# Nanobody substitutions against a DUF1858 domain-containing protein

The surface this nanobody covers on its target, a DUF1858 domain-containing protein, is mostly helical. It mixes nonpolar valines and methionines with the long polar side chains of arginine, glutamine and lysine.

Target sequence: MKEVDLKKSVHDLTETYPELIGILKELGFLGVANGVMRNTVGRVTTIPQGAQKMGKDLGEVIKILEASGFQIKP

Starting nanobody sequence: QVQLVESGGGLVQAGGSLRLSCAASGSTSGIEAMGWYRQAPGKQRELVAAISDFGNPYYADSVKGRFTISRGNAKNTVYLQMNSLSVEDTAVYYCAAVAIVYDSGGRTIGQYLYWGQGTQVTVSS

Computed backbone of the complex, before any changes:
Amino acid sequence: MKEVDLKKSVHDLTETYPELIGILKELGFLGVANGVMRNTVGRVTTIPQGAQKMGKDLGEVIKILEASGFQIKP
Amino acid sequence: QVQLVESGGGLVQAGGSLRLSCAASGSTSGIEAMGWYRQAPGKQRELVAAISDFGNPYYADSVKGRFTISRGNAKNTVYLQMNSLSVEDTAVYYCAAVAIVYDSGGRTIGQYLYWGQGTQVTVSS
Repeated sequence: MKEVDLKKSVHDLTETYPELIGILKELGFLGVANGVMRNTVGRVTTIPQGAQKMGKDLGEVIKILEASGFQIKP
Repeated sequence: QVQLVESGGGLVQAGGSLRLSCAASGSTSGIEAMGWYRQAPGKQRELVAAISDFGNPYYADSVKGRFTISRGNAKNTVYLQMNSLSVEDTAVYYCAAVAIVYDSGGRTIGQYLYWGQGTQVTVSS
């Protein structure tokens, strides 16, 4: 079972589930496709925080992650 | 344009402590993370610690429990408190800042990594 813990960093989530890189990029998290940014900003940013920075609704992000086969841990 | 100025490096005996400071100036409103890298002779530059504008810290495994990153109250300043230093911590320490620029729709249109000049930390046995 694939699980996204919303308290984990973007870096840790994309290391565990590399397919999240493409999913998050399509959601507008463009820095996640850049390995340098993933290994810097991504280590200190969570998915809810990134959504807030970009003005995206977290509920919509969660629905897309669930549709991609992930269980969400708040 | 962001300028970073480090201070606080020097020579210290093993087991000792140092505190590094880095002040950002210029167009600082877009900075979303600041941190410290280090480079020992013959090694690649590695991320040691970082902190976001949300206050989330990150530490490399080699420094967890010994180093603490924090931000200053009134400005774009970051500190690295380094305790229990060992010879393996000897390196040039570089301050870094990541700035991100967004358009009116919230899309990222620029990502910039800025570096300081580096400050030498030498730990003697």

Residues are numbered sequentially along each chain, without an antibody scheme. At the start, the binder's CDR2 loop lies against target Arg43, Val44, Gln49, Gln52 and Lys53, while CDR1 reaches Lys53 and CDR3 meets Met37 and Val41.

All structures and changes in binding here are computed predictions, and none is measured. Each mutant is made from the working design, the best so far, and replaces it only if superior.

## A33L and S52M

What happens when binder Ala33 becomes leucine and Ser52 becomes methionine?

The mutant is inferior by the score. Ala33 grazes target Val41 and Val44, while Ser52 rests against Val44 and hydrogen-bonds to its backbone. The mutant cannot be placed reliably. Crowding is plausible, but neither substitution can be singled out.

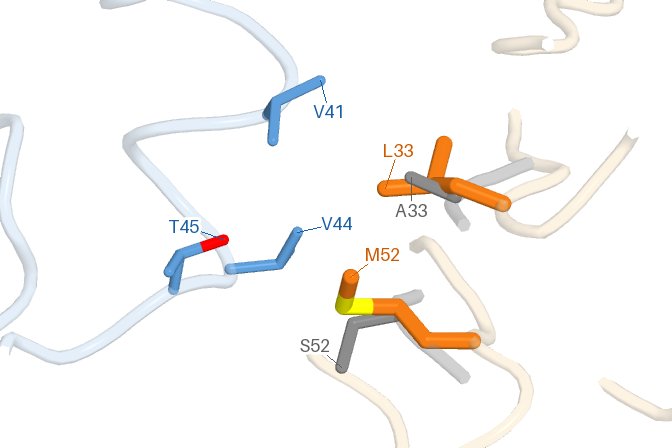
A33L and S52M near target Val41, Val44 and Thr45, with old side chains gray, new ones orange and target residues blue. Dashes in these pictures mark polar contacts in a single prediction; some don't hold up in repeat predictions, and the text doesn't count them.

## P57T

How does threonine compare with proline at CDR2 position 57?

It is superior by the score and joins the working design. Both residues only brush target Val44, and binder Tyr58 loses its hydrogen bond to target Arg43, so the contacts do not explain the gain.

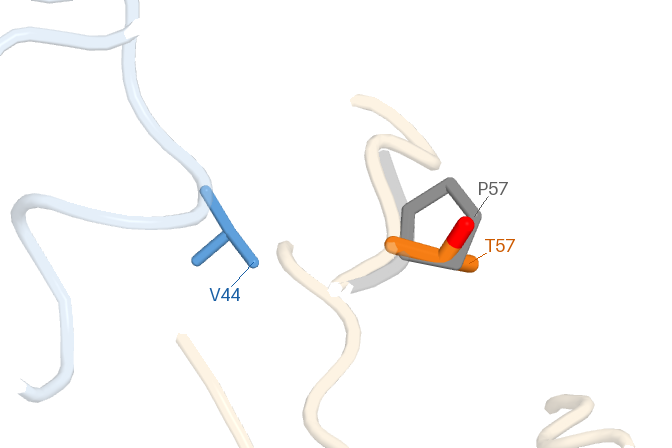
P57T beside target Val44.

## G106I

What does isoleucine do in place of CDR3 Gly106?

It makes the design inferior by the score. Glycine skims target Met54, whereas isoleucine finds no lasting contact. The loop may need glycine's backbone freedom.

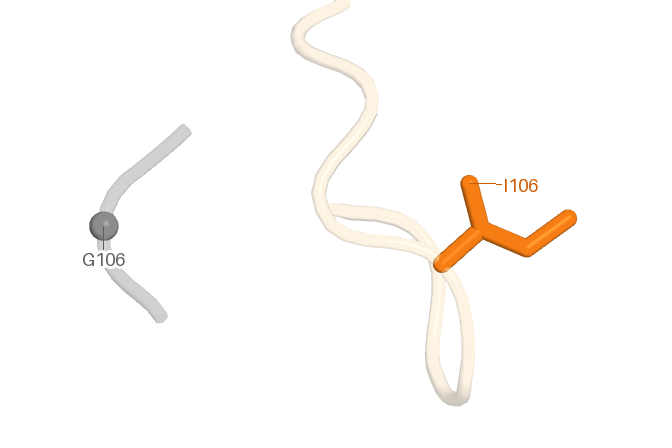
G106I, with the old binder laid onto the new pose and no target residue close enough to draw.

## Y58L

How does leucine fare at the binder's Tyr58?

By the score, it is far inferior. Tyrosine lies against target Arg43, and with leucine the complex has no dependable arrangement. A flat ring probably suits arginine better than a branched side chain does.

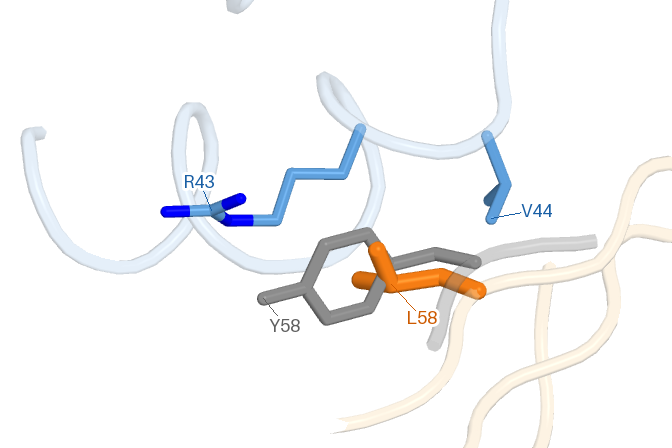
Y58L near target Arg43 and Val44.

## Y112K

What follows when CDR3 Tyr112 becomes lysine?

The mutant is superior by the score, and Lys112 is carried forward. Either residue only grazes target Met37. Elsewhere, binder Glu32 gains contact with target Val41, and binder Gln111 with target Leu30, suggesting an indirect benefit.

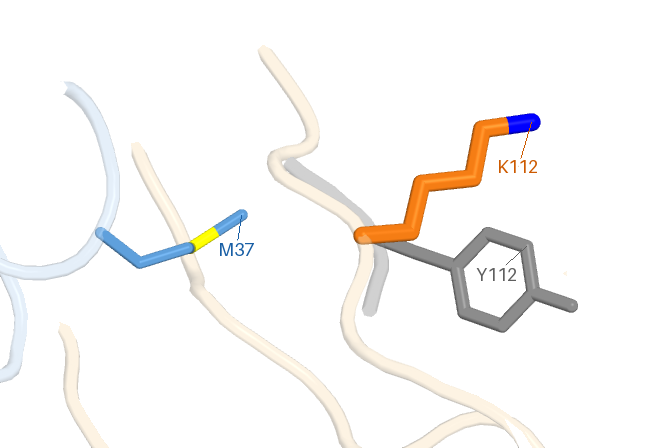
Y112K beside target Met37.

## T108P and G110V

What comes of replacing Thr108 with proline and Gly110 with valine in CDR3?

The pair is superior by the score, and both are kept. Thr108 leans on target Leu30, whereas Pro108 meets target Met54, as binder Ile100 now does too. Position 110 still just brushes Leu30, and binder Glu32 loses a salt bridge to target Lys53. Better nonpolar cover of Met54 may explain the gain, though neither substitution is tested alone.

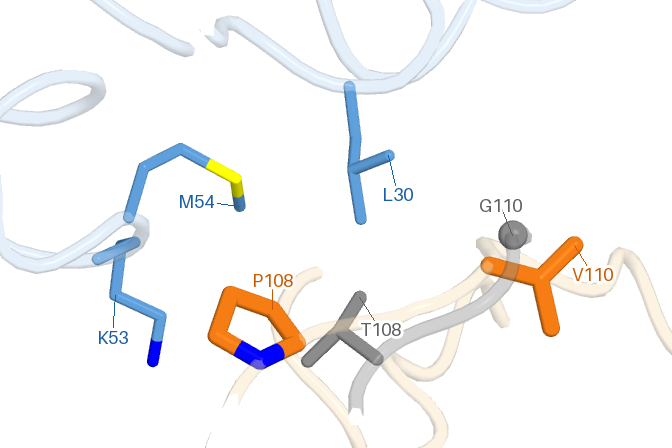
T108P and G110V with target Leu30, Lys53 and Met54.

## Q111V

Does valine in place of binder Gln111 change anything?

The score is about level, so glutamine stays. Both side chains sit against target Leu30 and Met37, which suggests that these nonpolar neighbors do not need the amide.

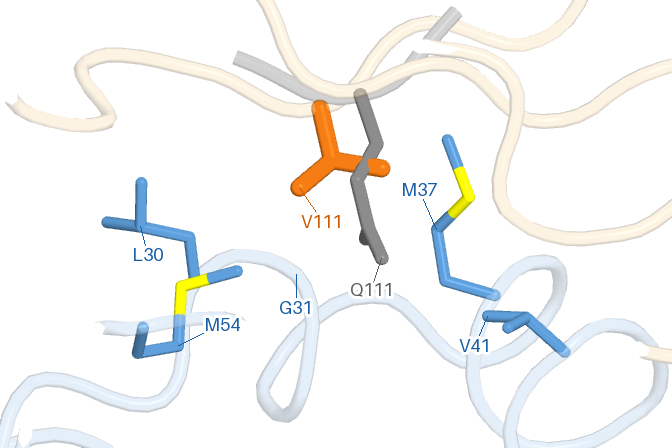
Q111V among target Leu30, Gly31, Met37, Val41 and Met54.

## S52W

What is the effect of tryptophan at the binder's Ser52?

This mutant is far inferior by the score. Serine's small hydroxyl reaches the backbone of target Val44, while tryptophan leaves no trustworthy model of the complex. The large ring probably cannot fit so close to the helix.

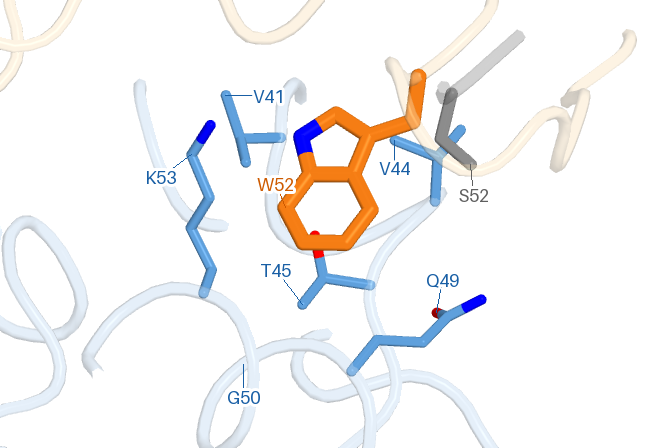
S52W with target Val41, Val44, Gln49 and Lys53 among its neighbors.

## F54G

How does the design respond when CDR2 Phe54 becomes glycine?

It is inferior by the score. The ring spans target Gln49, Gln52 and Lys53, whose carbon stems offer nonpolar surface, and glycine holds none of them. Binder Ser52 also loses its backbone hydrogen bond, and binder Ile100 leaves Lys53. A regained salt bridge from binder Glu32 to Lys53 apparently cannot compensate.

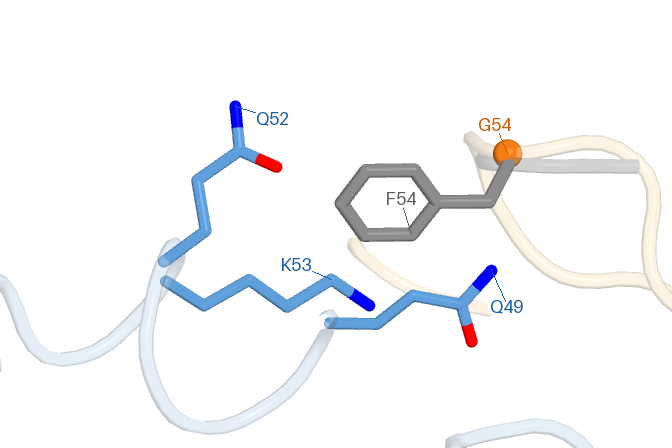
F54G facing target Gln49, Gln52 and Lys53.

## I109V

What if CDR3 Ile109 is shortened to valine?

The two are comparable by the score, and isoleucine remains. Each only skims target Leu30, so the extra carbon seems to matter little.

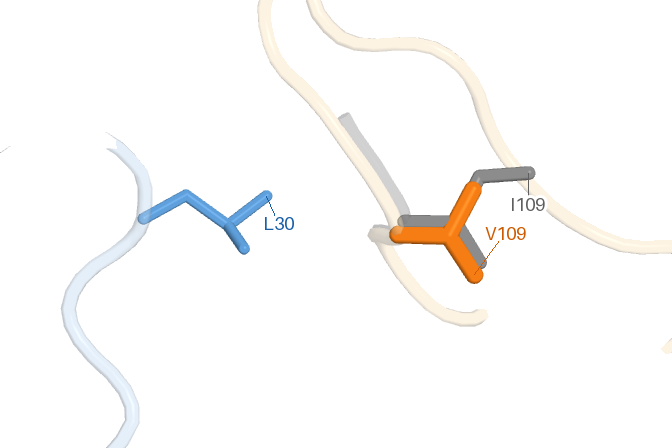
I109V beside target Leu30.

## Y58R

What does arginine do at the binder's Tyr58?

The score rates it inferior. Arginine forms a salt bridge with target Asp12 but puts positive charge beside target Arg43, where tyrosine otherwise rests. Binder Ser52 loses its backbone hydrogen bond, and binder Ile100 its contact with target Met54. Repulsion and these losses may outweigh the new bridge.

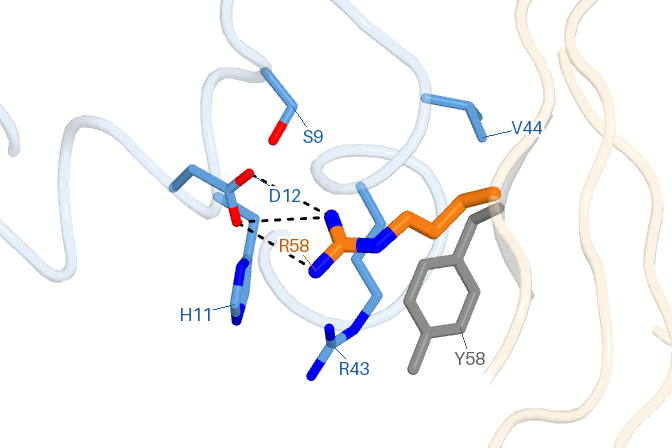
Y58R with target Ser9, His11, Asp12, Arg43 and Val44.

## Y58S

And how does serine fare at the same position?

Serine is inferior by the score. It still contacts target Arg43, and binder Leu47 joins it there. Since leucine, arginine and serine all fall short, the broad aromatic ring is probably what counts.

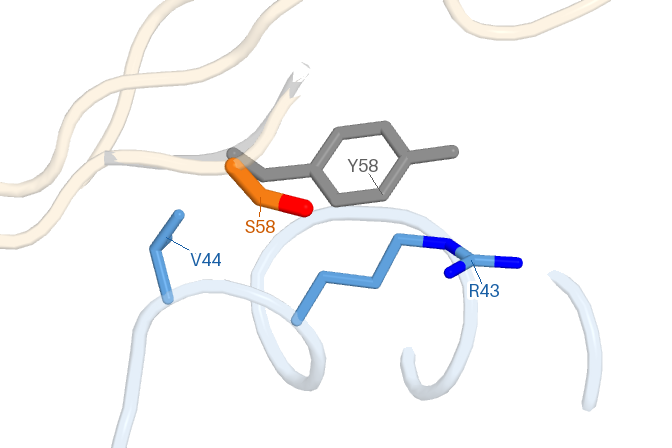
Y58S near target Arg43 and Val44.

## V110A

What happens when binder Val110 is trimmed to alanine?

The score hardly moves, and valine is retained. Both residues make only glancing contact with target Leu30, so there is presumably little to lose.

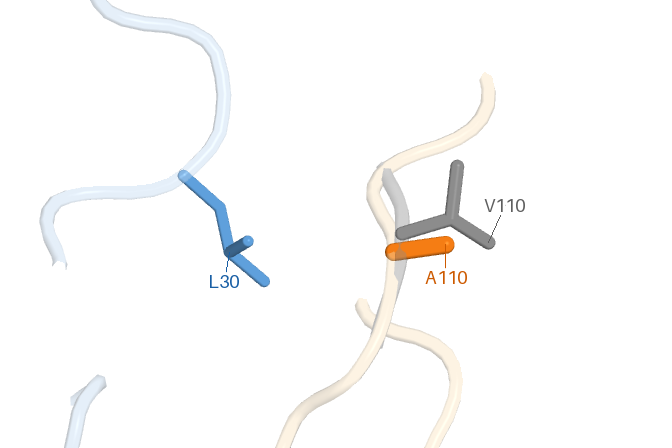
V110A beside target Leu30.

## K112V

How does valine compare with the binder's Lys112?

They are about equal by the score, so lysine stays. Both graze target Met37, though with valine, binder Ile100 loses contact with target Met54. Positive charge therefore seems an unlikely reason for the earlier gain from Y112K.

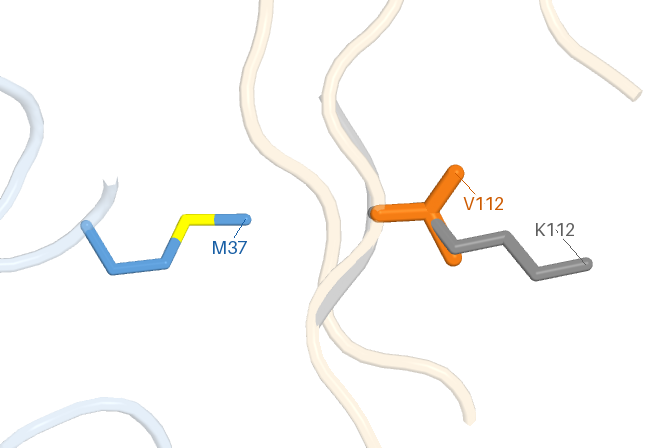
K112V beside target Met37.

## P108V

What results from exchanging binder Pro108 for valine?

The result is far inferior by the score. Valine turns from target Met54 to Leu30, as the original threonine does. Binder Ile100 loses target Lys53 and Met54, binder Tyr102 moves onto Met54, and binder Glu32 trades target Val41 for Lys53. Proline's constrained backbone probably holds CDR3 in a shape that seats Ile100.

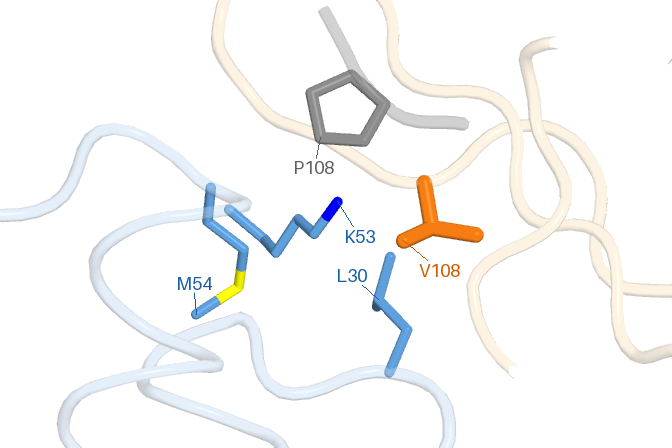
P108V with target Leu30, Lys53 and Met54.

## V110L

Does leucine at the binder's Val110 make a difference?

By the score it is much the same, and valine remains. Leucine, like valine and alanine, just brushes target Leu30, so size appears unimportant within this range.

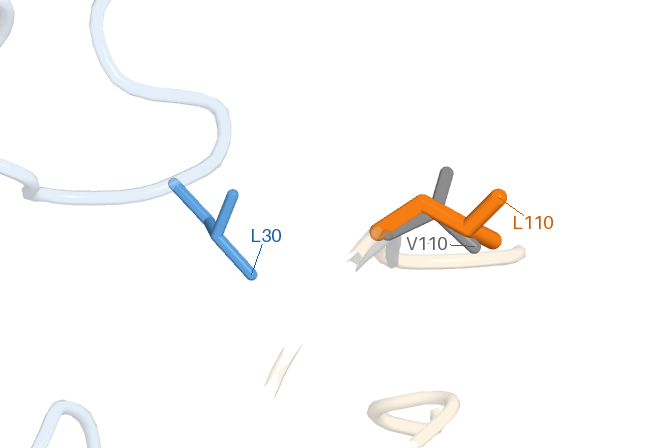
V110L beside target Leu30.

## Q111S

What if binder Gln111 becomes serine?

The mutant roughly ties on the score and is not adopted. Serine keeps target Leu30 but gives up Met37, which binder Leu113 takes over. Target Thr40 gains a hydrogen bond from binder Tyr37 and contact with binder Val98. These shifts may offset the loss.

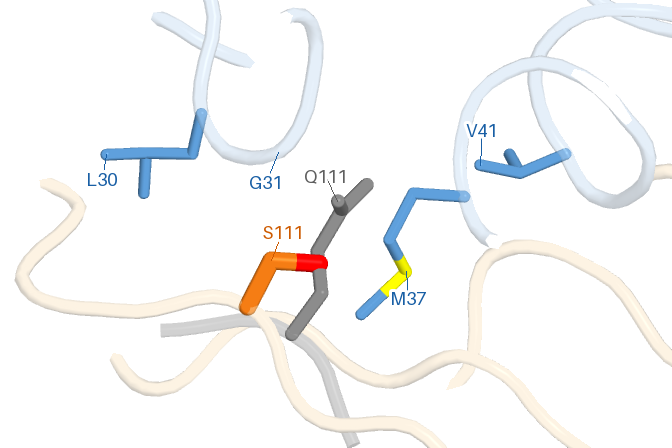
Q111S among target Leu30, Gly31, Met37 and Val41.

## V98Y

How does tyrosine fare in place of CDR3 Val98?

It is inferior by the score. Valine nestles against target Met37 and Val41, whereas tyrosine meets Thr40 and Val41. Binder Leu47 also gains Thr40, but binder Ala33 loses Val41. The larger ring may disturb a close nonpolar fit.

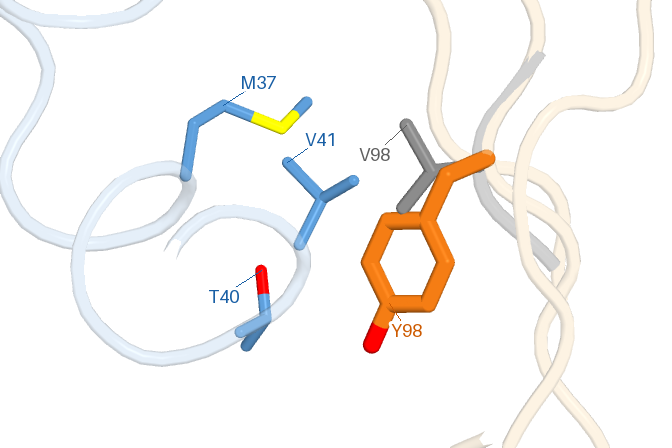
V98Y with target Met37, Thr40 and Val41.

## S52D and D53E

What happens when binder Ser52 becomes aspartate and Asp53 becomes glutamate?

Together they are far inferior by the score. Asp52 stays against target Val44 but lacks serine's hydrogen bond to its backbone. Asp52 and binder Glu32 form salt bridges with target Lys53, while Glu53 touches that lysine without Asp53's bridge and binder Ile100 leaves it. The new charge pairs apparently cannot replace the original geometry, although the substitutions' separate effects are unknown.

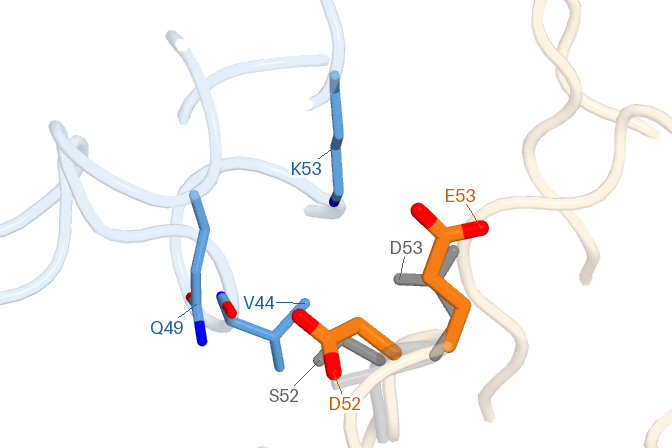
S52D and D53E with target Val44, Gln49 and Lys53.

## The resulting design

The best design carries P57T, T108P, G110V and Y112K, and it is far superior to the start by the score. Its interface is predicted with confidence.

Final sequence: QVQLVESGGGLVQAGGSLRLSCAASGSTSGIEAMGWYRQAPGKQRELVAAISDFGNTYYADSVKGRFTISRGNAKNTVYLQMNSLSVEDTAVYYCAAVAIVYDSGGRPIVQKLYWGQGTQVTVSS

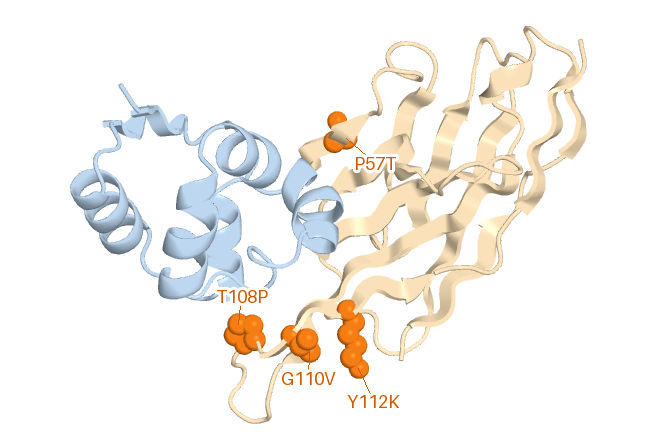
The whole final complex, with the target pale blue, the binder pale orange and side chains that differ from the start as orange spheres.

What does this target want from a binder?

In CDR2, the predictions favor a small hydrogen-bonding serine at 52 against the backbone of target Val44, an aromatic ring at 54 across target Gln49, Gln52 and Lys53, and tyrosine at 58 against target Arg43. Binder Asp53 pairs with target Lys53 and binder Asn56 hydrogen-bonds to target Gln49, though neither is varied alone. Threonine is preferred to proline at 57.

In CDR3, they favor a compact valine at 98 on target Met37 and Val41, and proline at 108, which covers target Met54 together with binder Ile100. Positions 109 to 112 are more tolerant, although lysine at 112 outranks tyrosine.

The predictions argue against bulk at binder positions 52 and 98, removing the rings at 54 and 58, isoleucine at 106, valine at 108, and combining aspartate at 52 with glutamate at 53.